User: The target is an ArsR family transcriptional regulator from Methanosalsum.

Target sequence: MNDEENKSLKHEWIQKMKSEGKIDKNPTKDHESGLKTLQNPTRRKILQVLTKTPRTLDEIKKELVIDKMQAKFHLEMLEASLFIEQTTKDNNHYYILSPRGKGYIDNAKMGK

Starting binder sequence: SEKEISEEIIGNIAMNAWSLKKFAEMAAEKAKEGKAEEAIKELKEIIELLIKDIEDQFEEKIKELAAQ

Computed backbone of the complex, before any changes:
Amino acid sequence: MNDEENKSLKHEWIQKMKSEGKIDKNPTKDHESGLKTLQNPTRRKILQVLTKTPRTLDEIKKELVIDKMQAKFHLEMLEASLFIEQTTKDNNHYYILSPRGKGYIDNAKMGK
Amino acid sequence: SEKEISEEIIGNIAMNAWSLKKFAEMAAEKAKEGKAEEAIKELKEIIELLIKDIEDQFEEKIKELAAQ
């Protein structure tokens, strides 16, 4: 993905969050709520895996050695908390880090 | 403080309930395809994972309060 496409994707994400009122929310409360979701170590591991490349459900299952329903559960929790997003390529569903998820990873060495 | 913790836990439960609704809708679609037994089994697994997630969050919050 080149810089121009990446910049456009960030702009679209920002506009979506503005239209949903999420960017103008109290950042401390949103930050606290998101961190509660990441108390689960499996969800933290998923974010770490996605830092390297987008992954399908099956790849996440294999990397974390968990069953399909566990993976679906954790991915849904991360998506509801806006840490990850879905994208489709060649009829495959991939999970990617959102800007929020990338922000968490950039600060992860400070958290336990 | 007890009220603030209850509101936080309730908020986390509400987020989990939104996710459960999505899984229930997927189960309903599978049942329409004639796979109701499979759909119920999968939904039960999701509910069990959700309950454990809530229990872990509640236990962690109680530990935080006891440390104050």
């Amino acid at each position: 993905m080149n810089d121009e496409e990446n910049k456009s994707l960030k702009h679209e994400w920002i506009q979506k969050m503005k239209s949903e009122g999420k960017i103008d929310k109290n950042p401390t409360k949103d930050h606290e709520s998101g961190l509660k979701t990441l108390q689960n170590p499996t969800r933290r591991k998923i974010l770490q895996v996605l830092t390297k490349t987008p992954r399908t459900l099956d790849e996440i299952k294999k990397e974390l050695v968990i069953d399909k329903m566990q993976a679906k559960f954790h991915l849904e929790m991360l998506e509801a908390s806006l840490f990850i997003e879905q994208t489709t390529k060649d009829n495959n569903h991939y999970y990617i880090l959102s800007p929020r998820g990338k922000g968490y990873i950039d600060n992860a060495k400070m958290g336990k | 403080s007890e009220k603030e913790i209850s509101e936080e836990i309730i908020g986390n439960i509400a987020m989990n309930a939104w996710s459960l609704k999505k899984f229930a809708e997927m189960a309903a679609e599978k049942a329409k395809e004639g796979k109701a037994e499979e759909a119920i089994k999968e939904l039960k697994e999701i509910i069990e994972l959700l309950i454990k997630d809530i229990e872990d969050q509640f236990e962690e919050k109680i530990k935080e309060l006891a440390a104050q």

Advisor: The structures and outcomes discussed here are computed predictions, plausible but not confirmed by measurement.

User: What does Q57F do to the binder?

Advisor: Predicted binding is weaker. Q57, on the binder's second helix, only grazes target Q39, and with phenylalanine the binder cannot be placed reliably. A bulky nonpolar ring may suit this polar spot poorly.

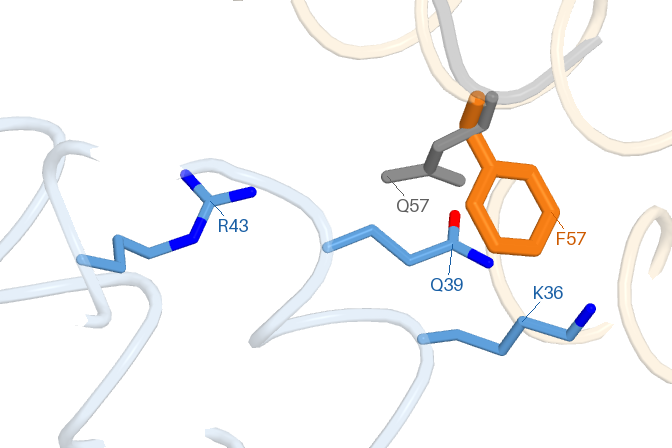
Q57F laid onto the starting pose near target K36, Q39 and R43, with the old side chain gray, the new one orange and target residues blue. Throughout, dashed lines are the polar contacts of just the one model drawn; some don't hold up in repeat predictions, and the text doesn't count them.

User: And K22N?

Advisor: Predicted binding is about the same. Binder K22, on the first helix, forms a salt bridge with target E76, which asparagine hardly reaches. Binder M26 now rests against E76 and may compensate. The starting design remains the parent, the base for the next variant.

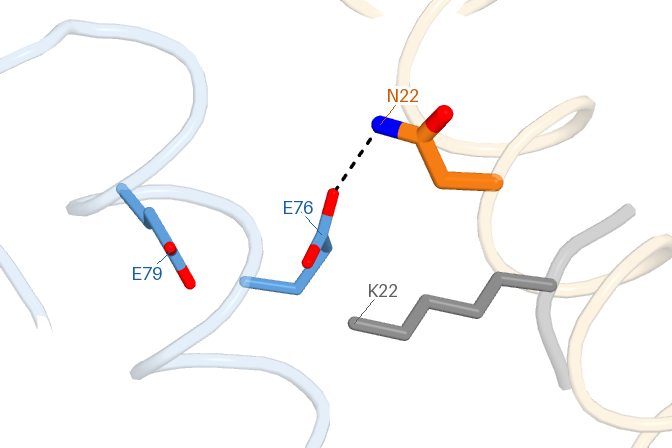
K22N beside target E76 and E79.

User: What about K22H+E42K+E64A?

Advisor: This variant has weaker predicted binding. In the parent, binder K22 pairs with target E76, binder E42 lies against target M69, and binder E64 has no steady partner. No reliable complex emerges for the variant, so contacts cannot show which substitution is responsible.

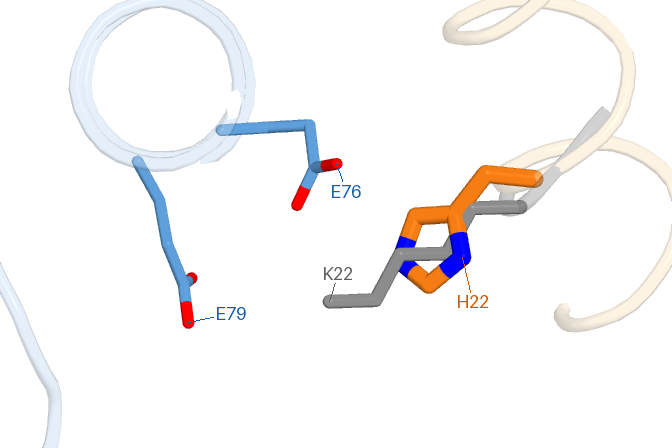
K22H laid onto the parent's pose, near target E76 and E79.

User: How does M15V fare?

Advisor: It leaves predicted binding essentially unchanged, and is not kept. M15, on the binder's first helix, brushes target S33, T37, A80 and S81, while the shorter valine brushes only S33. Those glancing contacts seem to contribute little.

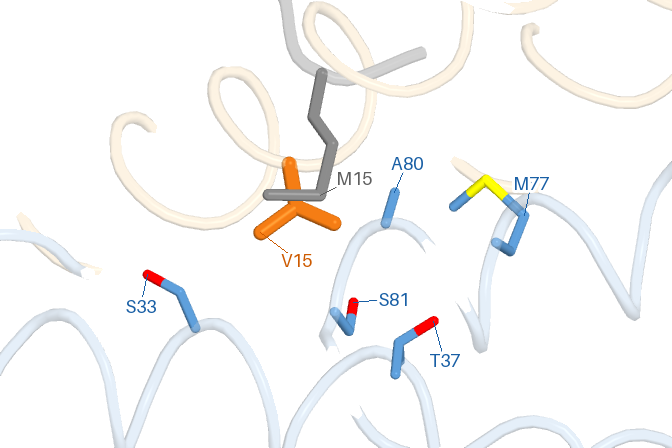
M15V with target S33, T37, M77, A80 and S81.

User: What happens with L50A?

Advisor: Predicted binding is much stronger, and this variant becomes the parent. Both leucine and alanine at this second-helix position sit against target F73. New contacts appear on the first helix, where binder A14, N16 and W18 meet target P27, M77 and K25, respectively. The smaller side chain probably makes room for F73 and lets the binder settle closer.

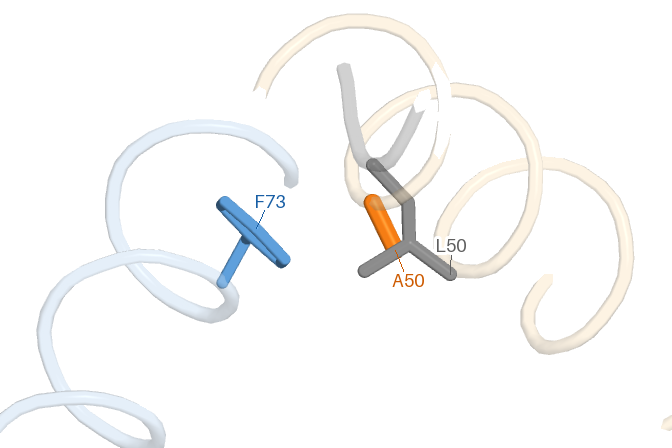
L50A beside target F73.

User: And S1N?

Advisor: There is no appreciable change in predicted binding, so the parent stays. Neither residue at the binder's N-terminus holds a target contact. Binder E8 gains a salt bridge with target K36 and binder F23 reaches target K72, with no evident link to the substitution.

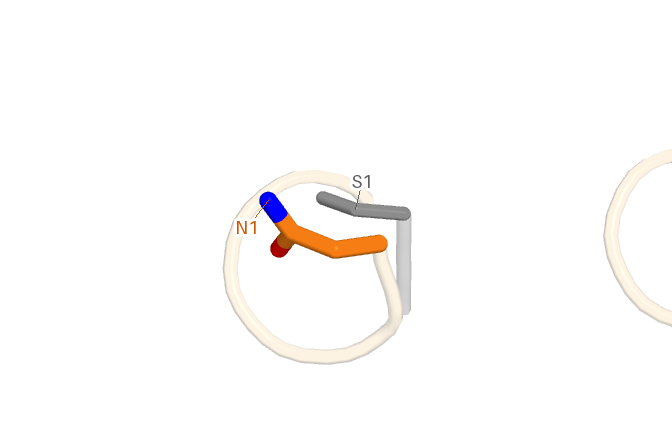
S1N, with no target residue close enough to draw.

User: What does N16W+F23V+E45M do?

Advisor: It makes predicted binding much weaker. In the parent, binder N16 contacts target M77, binder F23 covers target F73 and E76, and binder E45 touches target M69 near the similarly charged target D67. The variant has no dependable pose. Crowding by tryptophan or loss of the phenyl ring could outweigh any relief of repulsion, but these effects are not separated.

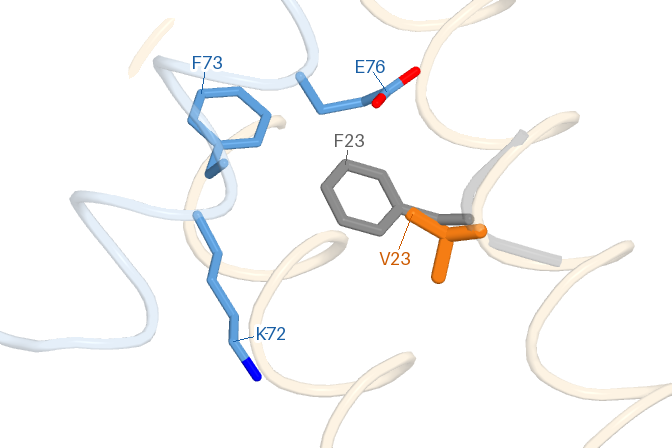
F23V laid onto the parent's pose, near target K72, F73 and E76.

User: How about L49E?

Advisor: Predicted binding becomes much weaker. L49, on the binder's second helix, lies against target M69, Q70 and F73, and glutamate keeps only Q70 and F73. Binder A14, W18 and K61 also lose their respective contacts with target P27, K25 and Q39. Burying a charge against this largely nonpolar patch is probably costly.

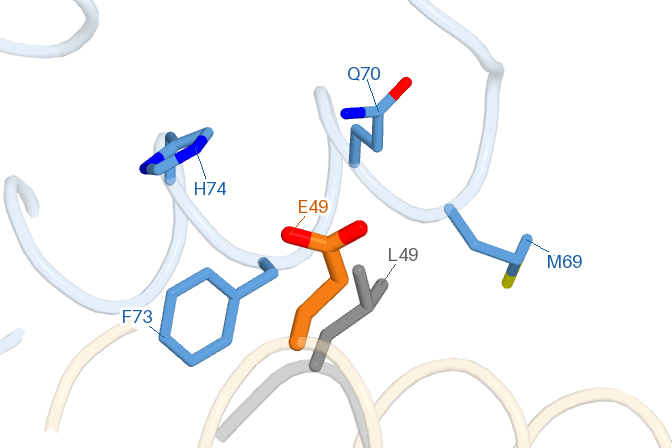
L49E with target M69, Q70, F73 and H74.

User: And A14L+E42F+K61Q?

Advisor: Together they give weaker predicted binding. Binder L14 loses alanine's contact with target P27, while binder F42 rests on target M69, which glutamate only skims in this parent. Binder Q61 preserves the hydrogen bond to target Q39, and binder Q57 adds another. Binder M15 leaves target M77 and A80. Lost first-helix packing may outweigh the gains, though no single substitution can be blamed.

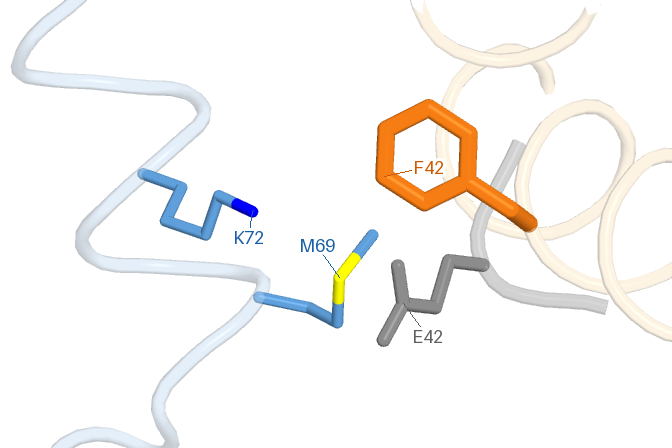
E42F near target M69 and K72.

User: What comes of N12Y+F23Y+K35N?

Advisor: Predicted binding is weaker than the parent's. Binder N12 grazes target R43 and M77, whereas tyrosine lies against target K36 and Q39. Binder Y23 hydrogen-bonds to target E76 but gives up target F73, and binder loop position 35 makes no steady contact either way. Elsewhere, the binder gains contacts with target K36, but its A14 leaves target P27 and its M15 leaves target A80 and S81. Losing the ring contact with F73 is one possible cause.

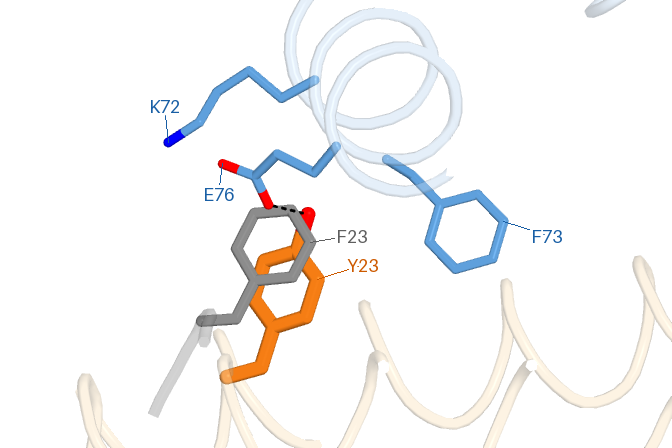
F23Y with target K72, F73 and E76.

User: What does E42K do alone?

Advisor: The result is much weaker predicted binding. E42, on the binder's second helix, only skims target M69, yet with lysine no trustworthy pose is found. That light contact does not explain the loss. Repulsion from nearby target K72 is a possibility.

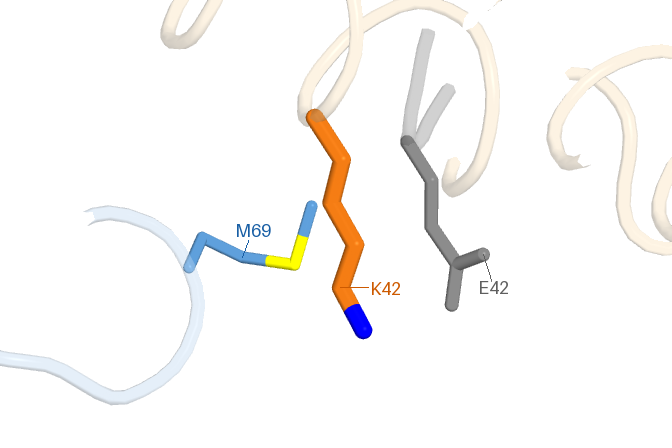
E42K beside target M69.

User: And W18F?

Advisor: Predicted binding holds about level, and the parent is retained. Binder W18 spans target K25, N26, P27 and A80, while phenylalanine reaches only A80. Binder A14 and M15 also lose target P27 and M77, respectively. This suggests that packing against the target's K25 to P27 loop is dispensable.

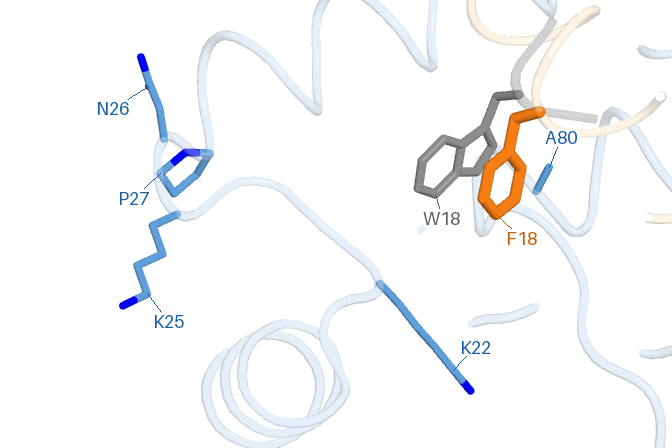
W18F with target K22, K25, N26, P27 and A80.

User: What about W18K?

Advisor: Predicted binding is stronger, so the parent now carries L50A+W18K. Lysine also gives up the target loop and stays against target A80, but adds a hydrogen bond to that residue's backbone. Binder Q57 gains one to the backbone of target K36. These bonds may more than offset the contacts lost by binder A14 with target P27 and by binder M15 with target M77 and A80.

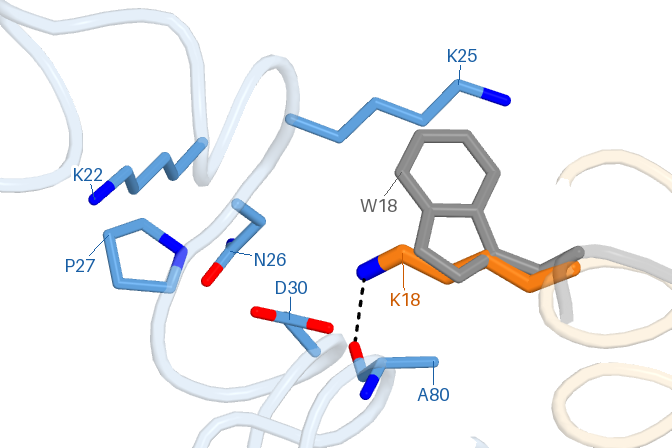
W18K with target K22, K25, N26, P27, D30 and A80.

User: How does D53S fare?

Advisor: Its predicted binding is much weaker. D53, on the binder's second helix, forms a salt bridge with target R43, hydrogen-bonds to target N40 and touches target F73. Serine, short and uncharged, hardly reaches N40 and F73. The binder shifts, its K18 leaving target A80 and its M15 leaving target S81, which suggests that the aspartate anchors the pose.

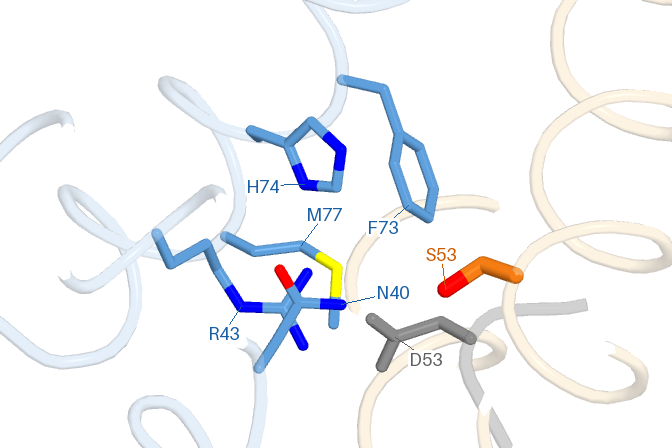
D53S with target N40, R43, F73, H74 and M77.

User: And F23L?

Advisor: This substitution leaves predicted binding much weaker. Leucine keeps phenylalanine's contact with target E76 but loses target F73. Binder M15 moves from target T37 to M77 and A80, and binder Q57 loses its bond to target K36. Hydrophobicity alone seems insufficient at binder position 23, where the phenyl ring's reach and fit against F73 probably matter.

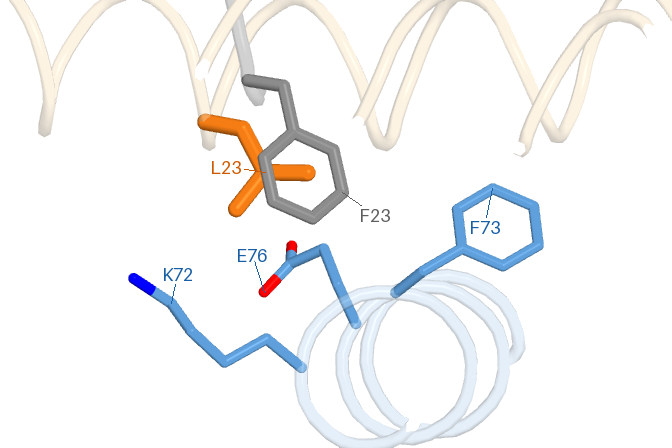
F23L with target K72, F73 and E76.

User: What does S6A+S19V+D53Y do?

Advisor: Predicted binding comes out weaker. Binder position 6 has no steady contact before or after. Binder S19 touches target M77, and valine adds target F73 and E76. Binder Y53 stays on F73 and hydrogen-bonds to target H74, but forfeits target N40 and R43. Among other rearrangements, binder L49 leaves F73 and binder K18 loses its backbone bond. Given D53S, the missing salt bridge is a likely contributor.

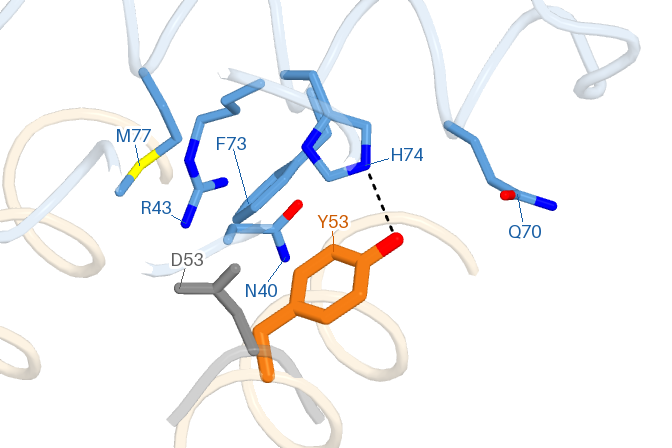
D53Y with target N40, R43, Q70, F73, H74 and M77.

User: And M15Q+K18Y+S19V?

Advisor: This combination has stronger predicted binding and becomes the parent. Binder M15 lies against target T37 and S81, whereas glutamine contacts target M77 and hydrogen-bonds to S81. Binder Y18 stays on target A80 without lysine's backbone bond, and binder Q57 loses its bond to target K36. Binder V19 again extends serine's M77 contact to target F73 and E76. Broader packing and the new hydrogen bond may both help, but no substitution is isolated.

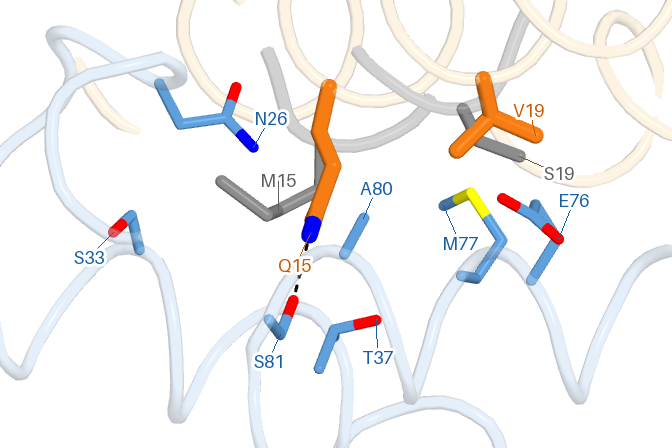
M15Q+S19V with target N26, S33, T37, E76, M77, A80 and S81.

User: Which design is best overall, and what does this target want?

Advisor: The best is M15Q+W18Y+S19V+L50A, with a confidently modelled interface and much stronger predicted binding than the start.

Final sequence: SEKEISEEIIGNIAQNAYVLKKFAEMAAEKAKEGKAEEAIKELKEIIELAIKDIEDQFEEKIKELAAQ

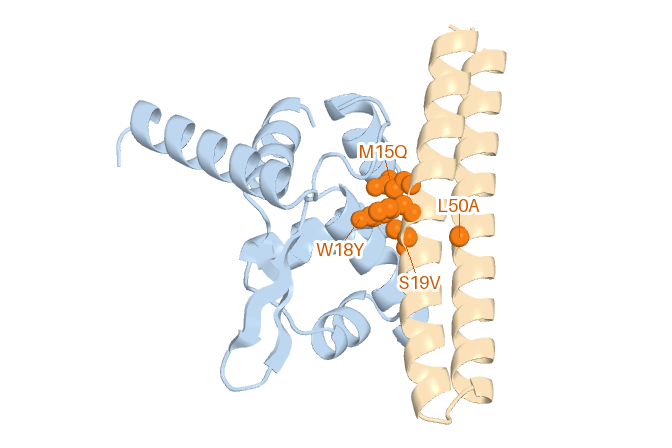
The final complex, with the target pale blue, the binder pale orange and side chains that differ from the start as orange spheres.

The predictions favor a close nonpolar fit around target F73, with phenylalanine at binder position 23, leucine at 49 and a small alanine at 50, supported by binder I46. They also favor aspartate at binder position 53, paired with target R43, and glutamate at 42, beside target M69.

Along the binder's first helix, Q15, Y18 and V19 are favored as a set, facing the target surface from F73 to S81. Binder position 18 accepts an aromatic ring or lysine against target A80, while the salt bridge from binder K22 appears optional.

The predictions argue against extra bulk at binder position 50, a negative charge at 49, lysine at 42, phenylalanine at 57, and replacements that separate binder F23 from target F73 or remove the salt bridge to target R43.